# Side-chain replacements in a nanobody directed at a DUF4242 protein

Target, a DUF4242 domain-containing protein from Actinomycetes (possibly a single domain of it): MPRYLVERTFTDGLDIPMNADGVATCSAVVNANTKQDVTWVHSYVTTDKTSTFCIYDAPSPEAIRAAAEETQLPIDRITEVRVLDPYFYV

Starting nanobody (VHH): QVQLVESGGGVVQPGRSLRLSCAASGSVSGLFEMGWYRQAPGKQRELVASITIVYRNRNYADSVKGRFTISRDNSKNTMYLQMNSLKPEDTAVYYCYASRFDISNPYSTEKIHYWGQGTQVTVSS

Predicted complex (target, then binder):
Amino acid sequence: MPRYLVERTFTDGLDIPMNADGVATCSAVVNANTKQDVTWVHSYVTTDKTSTFCIYDAPSPEAIRAAAEETQLPIDRITEVRVLDPYFYV
Amino acid sequence: QVQLVESGGGVVQPGRSLRLSCAASGSVSGLFEMGWYRQAPGKQRELVASITIVYRNRNYADSVKGRFTISRDNSKNTMYLQMNSLKPEDTAVYYCYASRFDISNPYSTEKIHYWGQGTQVTVSS
């Protein structure tokens, strides 16, 4: 499964509250990803919360865009990537 | 069950401003998006502006960009539409709407929509 880096911008800052609003939004995002065979690995969020760098395993960039459209997630860029891990060099 | 109540409509002259309010009540936890649609006589209902609750992304119809501003009070379940530089073509009934995802099915991305009863905005000389 190819791996992708997805860059997103949230002009007013991303705030996913630890409450029912956050749970509902995240659940909908997971549902949309599942429909497209997209797996969220993890994300990095800048300290001002205006940028995210999300790692996905997905069949294609088009699958990522289709899933994001259903939940109105913004996408700035999708780049196919490979893992470089220091543990590989022990 | 979500109830939406609009207020702030009225009759104004071209070039003036109005501020619409939409108060949401009932089961308001877990809403995904709130926004405004409008419908002029003999025309289809069209999106005016929307805001996502968690992302806070704003979307505007091209015809209102730069003139209308959507906002939401984080401490209340109230959404606002500031309408500046009003034109006769802005005359319509304005409906507040809200949506949530139906997450009862883990593969569903279906939305549940809620509508207010509408408030009339009339822009005339």

The site comprised a helical face of the target between Asp21 and Lys35, helical Glu70 and Thr71, strand residue Thr9, and the loop segments Phe10–Pro17 and Gln72–Pro74. The nanobody approached it with all three binding loops, CDR1, CDR2 and CDR3. Numbering is sequential along each chain and follows no antibody scheme.

All structures were computed, and every verdict on binding is a prediction from a modelled interface, not a measurement. Each candidate carried replacements in the nanobody and was compared with the current lead, initially the starting sequence.

## 1. p.Val54Gln

The CDR2 replacement p.Val54Gln was predicted to be advantageous. Valine had packed against target Ile16, Pro17, Asp21 and Thr25. Glutamine retained most of that packing and added hydrogen bonds to Thr25 and the Asp21 backbone, while its main chain bonded to that of Asp15. Its longer, amide-tipped side chain probably suited this partly polar surface. The candidate became the current lead.

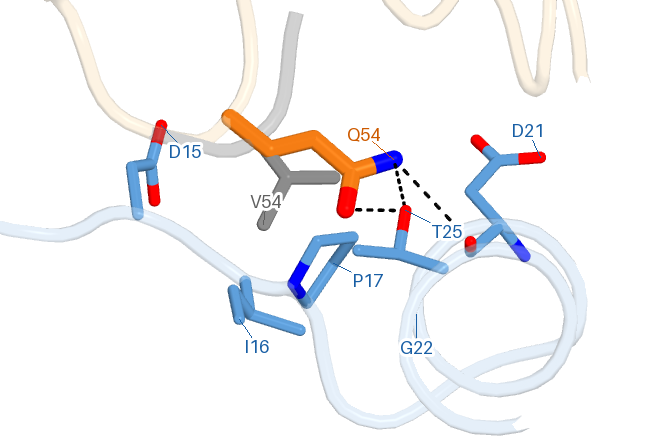
p.Val54Gln near target Asp15, Ile16, Pro17, Asp21 and Thr25, with the old side chain gray, the new one orange and target residues blue. In every panel, a dashed line is a polar contact in that particular model; the text goes by what most predictions agree on, which may be fewer bonds.

## 2. p.Pro106Gln

In CDR3, p.Pro106Gln was predicted to be tolerated, with little change either way. Both residues made a backbone hydrogen bond with target Asn31, and the new side chain added no contact. Pro106 was retained.

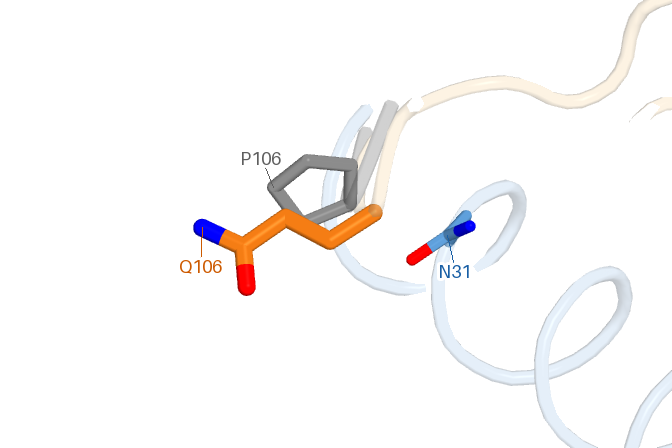
p.Pro106Gln beside target Asn31.

## 3. p.Thr109Ser

The CDR3 variant p.Thr109Ser was a better predicted binder. Threonine had packed against target Asn31, Ala32 and Glu70 and hydrogen-bonded to Lys35 and Glu70. Serine kept the Glu70 bond and lay against Ala28, Ala32 and Glu70. Shedding a methyl group may have eased the fit against the helix. Ser109 was carried forward.

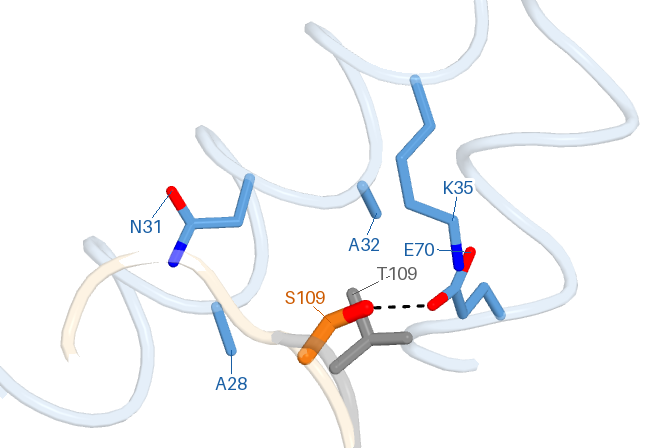
p.Thr109Ser among target Ala28, Asn31, Ala32, Lys35 and Glu70.

## 4. p.Pro106Leu

p.Pro106Leu was predicted to be damaging. Leucine preserved the backbone bond with target Asn31 and added packing on Ala24 and Ser27, but CDR1 residues Ser29 and Gly30 lost their hydrogen bonds to target Asp21. The local gain may have shifted the nanobody at CDR1's expense. The current lead stood.

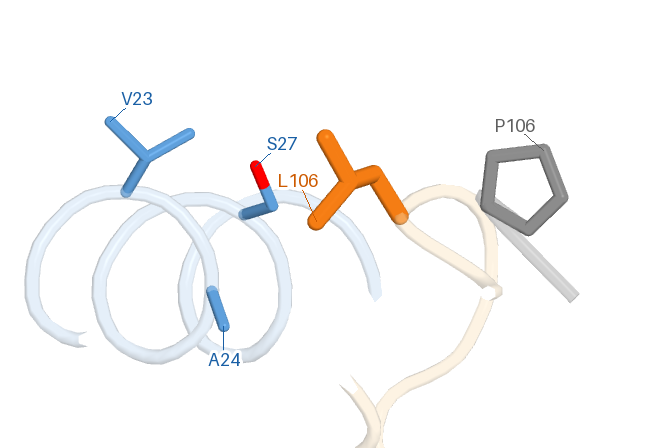
p.Pro106Leu near target Val23, Ala24 and Ser27.

## 5. p.Gly30Ile

With p.Gly30Ile in CDR1, the nanobody was a much poorer predicted binder. The backbone bond to target Asp21 survived, but neighboring Ser29 lost its own bond to that residue, and binder Thr52 left target Gln72. A branched side chain may have strained a loop shape available to glycine, which was kept.

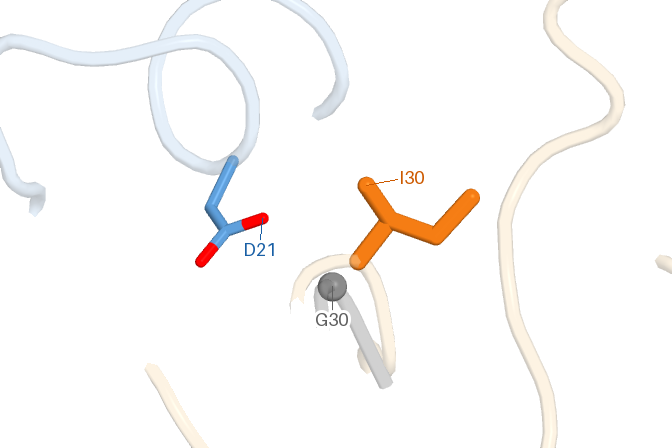
p.Gly30Ile beside target Asp21.

## 6. p.Thr52Ile + p.Gln54Val + p.Ile103Thr + p.Ser109Thr

Together, these replacements were predicted to be severely damaging and were not adopted. Ile52 packed on target Gln72 as threonine had, and position 103 lost its marginal contact with target Ala24. Val54 gave up the hydrogen bonds to target Asp21 and Thr25, while Thr109 resumed its original contacts. Reversing both earlier gains was a plausible cause, although no replacement was isolated.

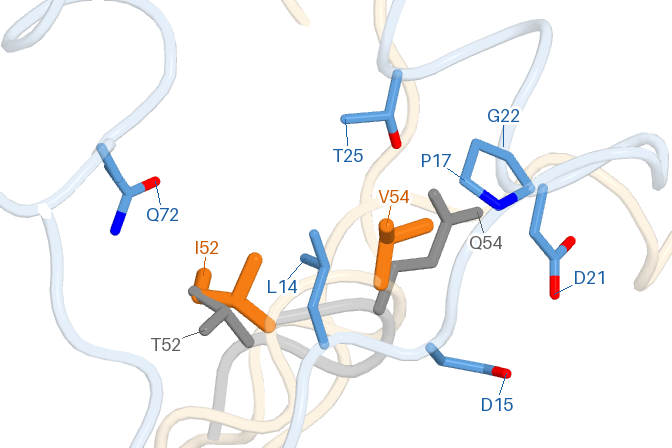
p.Gln54Val and p.Thr52Ile with target Asp15, Pro17, Asp21, Thr25 and Gln72.

## 7. p.Asn57Ile

The CDR2 replacement p.Asn57Ile was predicted to be tolerated. Asparagine had only grazed the target, whereas isoleucine packed against its nonpolar Phe10 and Pro74. However, binder Thr52 and Gln54 lost packing on target Gln72 and Thr25, respectively, perhaps cancelling the gain. The current lead was unchanged.

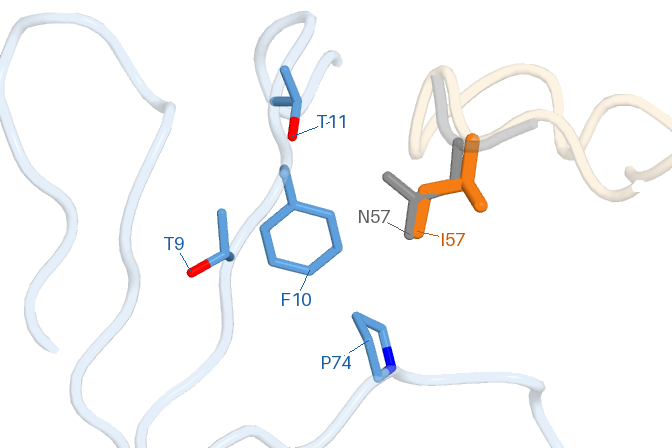
p.Asn57Ile near target Thr9, Phe10, Thr11 and Pro74.

## 8. p.Glu33Asn + p.Gln54Phe + p.Tyr55Trp + p.Ser108Leu

This combination gave a far poorer predicted binder and was discarded. Asn33 kept the hydrogen bond to target Gln72. Trp55 reached beyond tyrosine's contacts to target Ile16, Thr25 and Val29, but left Gln72. Phe54 packed broadly without glutamine's bonds to target Asp21 and Thr25, and Leu108 lost the backbone bond to target Asn31. The added nonpolar contact apparently could not offset these losses.

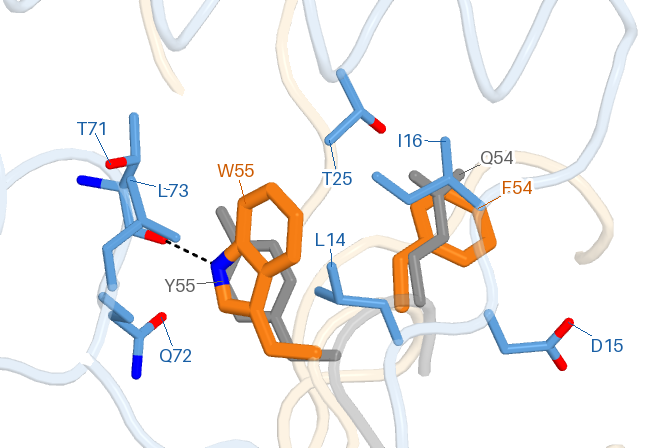
p.Tyr55Trp and p.Gln54Phe with target Leu14, Asp15, Ile16, Thr25, Gln72 and Leu73.

## 9. p.Phe101Leu

In CDR3, p.Phe101Leu was predicted to be strongly damaging. Phenylalanine had spanned target Thr25, Ala28 and Thr71, whereas leucine contacted Ala24, Thr25 and Ala28. Binder Tyr55 also lost its hydrogen bond to the target's Thr71 backbone, suggesting that the ring had helped seat CDR2. Phe101 stayed.

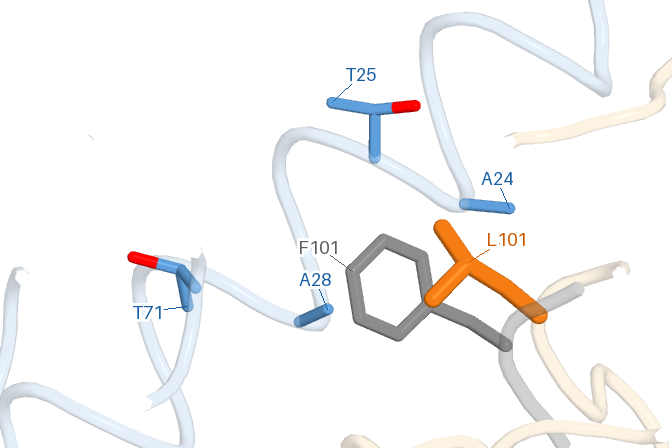
p.Phe101Leu among target Ala24, Thr25, Ala28 and Thr71.

## 10. p.Phe101Asp

p.Phe101Asp yielded a much poorer predicted binder and was rejected. No reliable complex could be modelled. A short, charged side chain was presumably ill suited to the methyl-bearing patch of target Thr25, Ala28 and Thr71 that phenylalanine had covered.

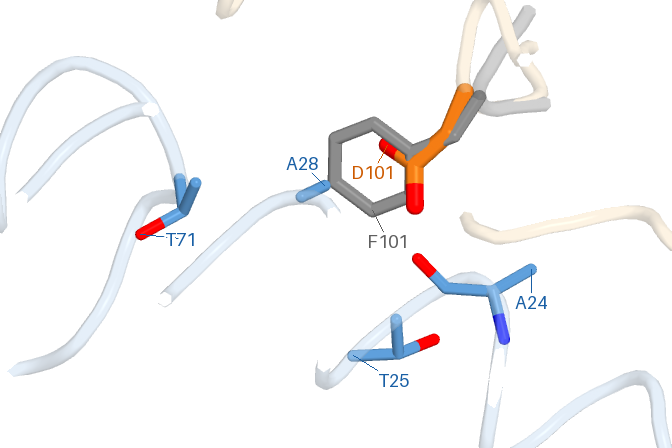
p.Phe101Asp overlaid on the current lead's pose, with target Ala24, Thr25, Ala28 and Thr71.

## 11. p.Gln54Ile

The prediction for p.Gln54Ile was severely damaging, so glutamine remained. Isoleucine kept the main-chain bond with target Asp15 and packed on Pro17, Asp21 and Thr25, but made no hydrogen bond to the last two. As with valine, nonpolar packing seemed an inadequate substitute for the amide.

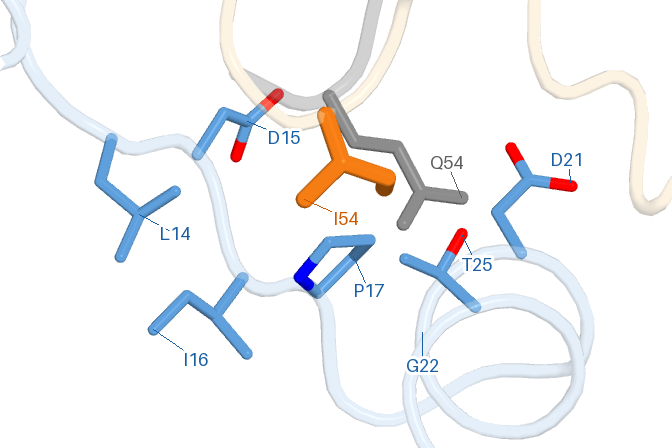
p.Gln54Ile near target Asp15, Ile16, Pro17, Asp21 and Thr25.

## 12. p.Phe32Val + p.Glu33Ile + p.Phe101Tyr + p.Lys111Arg

This candidate was a far poorer predicted binder and was set aside. Binder Phe32 had packed on target Gln72, and Glu33 and Lys111 had hydrogen-bonded to it; their replacements made only glancing contacts with the target. Tyr101, like leucine before it, touched target Ala24 instead of Thr71. Weakened contact around Gln72 probably contributed, though the effects could not be separated.

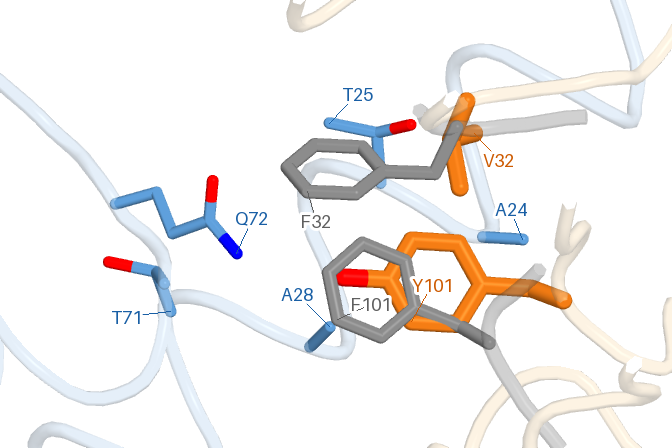
p.Phe101Tyr and p.Phe32Val with target Ala24, Thr25, Ala28, Thr71 and Gln72.

## 13. p.Tyr55Asp

In CDR2, p.Tyr55Asp was predicted to be highly damaging. Tyrosine had packed against target Phe10, Leu14, Gln72 and Leu73 and hydrogen-bonded to the Thr71 backbone. The variant had no dependable placement, plausibly because aspartate removed the ring and brought charge to a largely hydrophobic site. Tyr55 was retained.

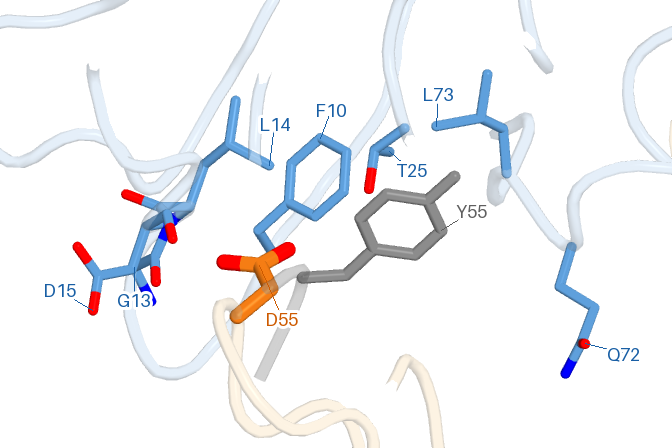
p.Tyr55Asp overlaid on the current lead's pose, with target Phe10, Leu14, Gln72 and Leu73.

## 14. p.Tyr55Asn

p.Tyr55Asn also produced a much poorer predicted binder, with an uncertain binding geometry, and was dropped. Because asparagine is neutral, charge alone was unlikely to explain the aspartate result. Both side chains were probably too short and polar to reproduce tyrosine's packing and its reach to target Thr71.

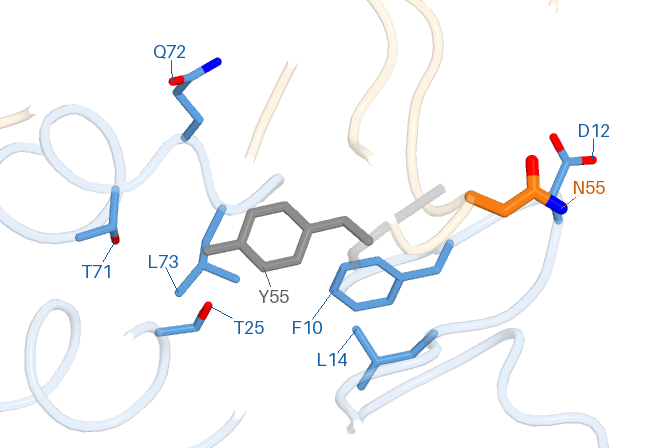
p.Tyr55Asn overlaid on the current lead's pose, with target Phe10, Leu14, Thr71, Gln72 and Leu73.

## 15. p.Arg56Glu

The CDR2 charge reversal p.Arg56Glu was predicted to be severely damaging. Arginine had lain against target Asp12 and Asp15 and hydrogen-bonded to the Asp12 backbone. The variant could not be placed with confidence, consistent with repulsion from this acidic loop. Arg56 was kept.

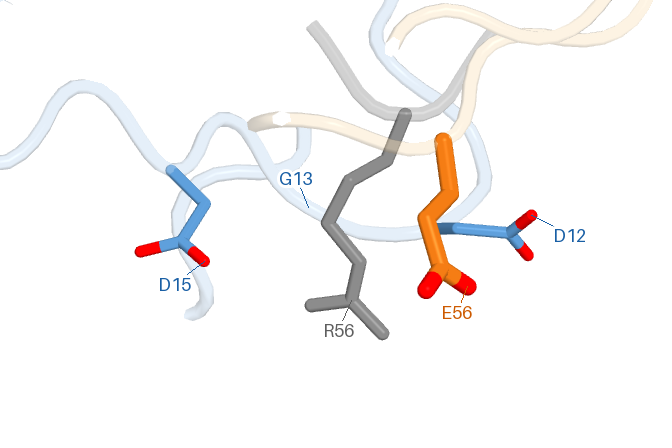
p.Arg56Glu overlaid on the current lead's pose, with target Asp12, Gly13 and Asp15.

## 16. p.Gln54Val + p.Arg58Lys + p.Ile103Thr + p.Ser109Thr

A far poorer predicted binder resulted from this set, which was not carried forward. Lys58 preserved arginine's salt bridge with target Asp12, and position 103 remained peripheral. As in candidate 6, Val54 lacked the hydrogen bonds to target Asp21 and Thr25, and Thr109 touched target Asn31 instead of Ala28. These reversions were again the likeliest cause.

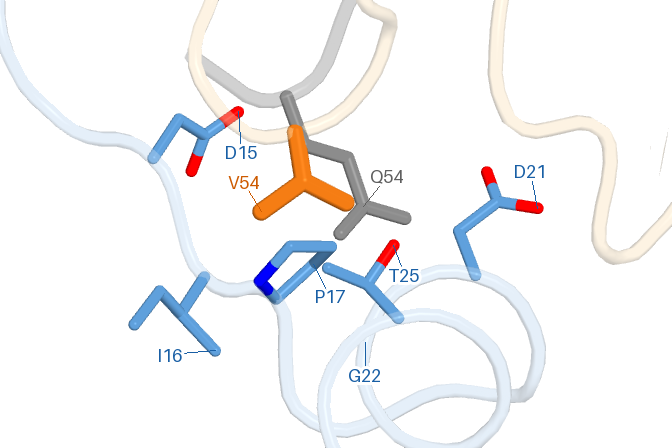
p.Gln54Val near target Asp15, Ile16, Pro17, Asp21 and Thr25.

## 17. p.Ser109Tyr

p.Ser109Tyr was predicted to be strongly damaging. Tyrosine lost serine's bond to target Glu70 and lay along Ser27, Ala28 and Asn31, while binder Pro106 and Ser108 lost their backbone bonds to target Asn31. The bulky ring may have displaced this stretch of CDR3. Serine remained in the current lead.

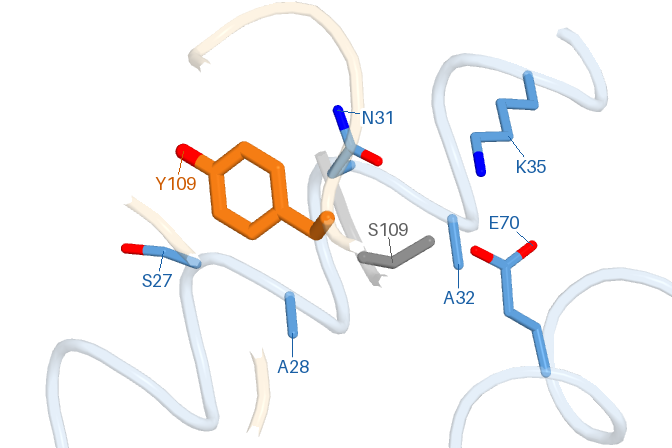
p.Ser109Tyr with target Ser27, Ala28, Asn31, Ala32 and Glu70.

## 18. p.Gly30Ala + p.Phe32Leu + p.Tyr55Phe + p.Tyr107Phe

Despite their conservative chemistry, these replacements made a much poorer predicted binder and were not retained. No trustworthy complex emerged, so new contacts could not be assessed. Phe55 lacked the hydroxyl that presumably bonded to target Thr71, Ala30 restricted a glycine position, and Leu32 removed a ring from target Gln72. Tyr107 had only brushed target Asn31. No single replacement could be held responsible.

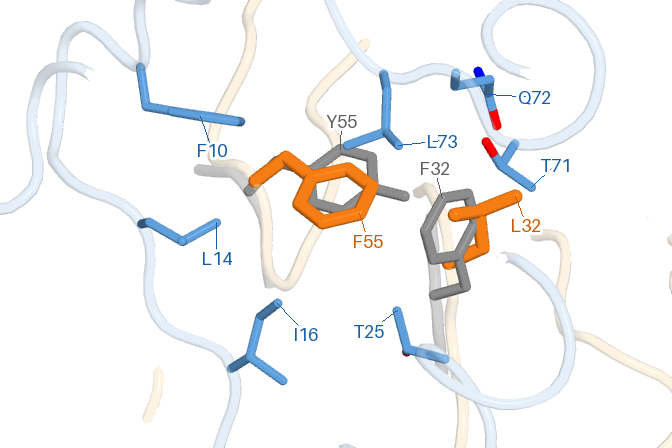
p.Tyr55Phe and p.Phe32Leu with target Phe10, Leu14, Thr71, Gln72 and Leu73.

## 19. p.Ser29Pro + p.Thr52Ile + p.Asn57Leu + p.Ile103Thr

This combination was predicted to be advantageous and became the current lead. Pro29 gave up serine's hydrogen bond to target Asp21, Ile52 maintained packing on target Gln72, and Thr103 stayed marginal. Leu57 gained packing on target Phe10 and Pro74, and binder Ser109 added contact with target Asn31. Leucine may have helped, but isoleucine's similar contacts had brought no net gain, so the credit belonged to the set as a whole.

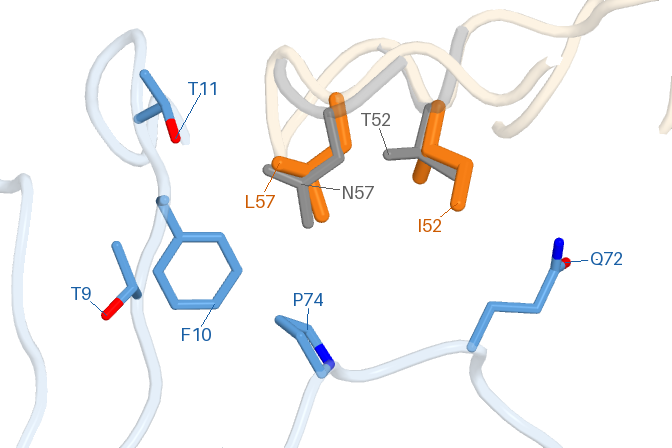
p.Asn57Leu and p.Thr52Ile with target Thr9, Phe10, Thr11, Gln72 and Pro74.

## Final design and preferences of the site

Candidate 19 was the best overall: QVQLVESGGGVVQPGRSLRLSCAASGSVPGLFEMGWYRQAPGKQRELVASIIIQYRLRNYADSVKGRFTISRDNSKNTMYLQMNSLKPEDTAVYYCYASRFDTSNPYSSEKIHYWGQGTQVTVSS

It carried p.Ser29Pro + p.Thr52Ile + p.Gln54Val's reverse, p.Val54Gln, + p.Asn57Leu + p.Ile103Thr + p.Thr109Ser. It was a far better predicted binder than the starting nanobody, although confidence in its modelled interface was only moderate.

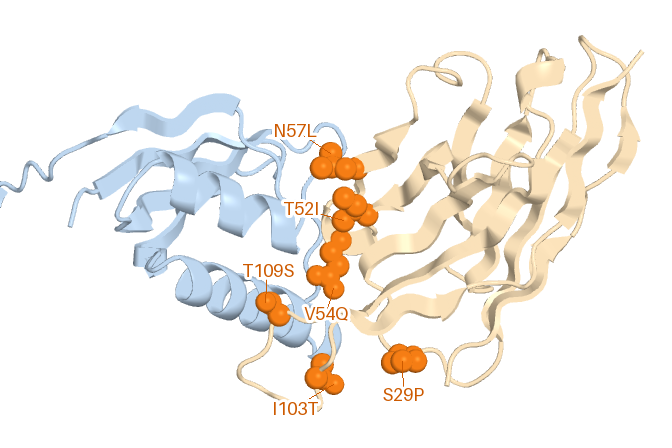
The final complex, with the target pale blue, the nanobody pale orange and side chains differing from the start as orange spheres.

In CDR2, the predictions favored glutamine at 54 for hydrogen bonds to target Asp21 and Thr25, and tyrosine at 55 for hydrophobic packing combined with a bond to the target's Thr71 backbone. Arginines at 56 and 58 complemented the acidic loop around target Asp12, and position 57 accommodated an aliphatic side chain against target Phe10 and Pro74.

Elsewhere, they favored glycine at 30, phenylalanine at 101 spanning target Thr25, Ala28 and Thr71, and a small hydroxyl-bearing residue at 109 near target Glu70. The best design also kept Phe32, Glu33 and Lys111 around target Gln72, and the CDR3 backbone bonds to target Asn31. The predictions disfavored nonpolar residues at 54, short polar ones at 55, negative charge at 56 or 101, leucine at 101 or 106, and added bulk at 30 or 109.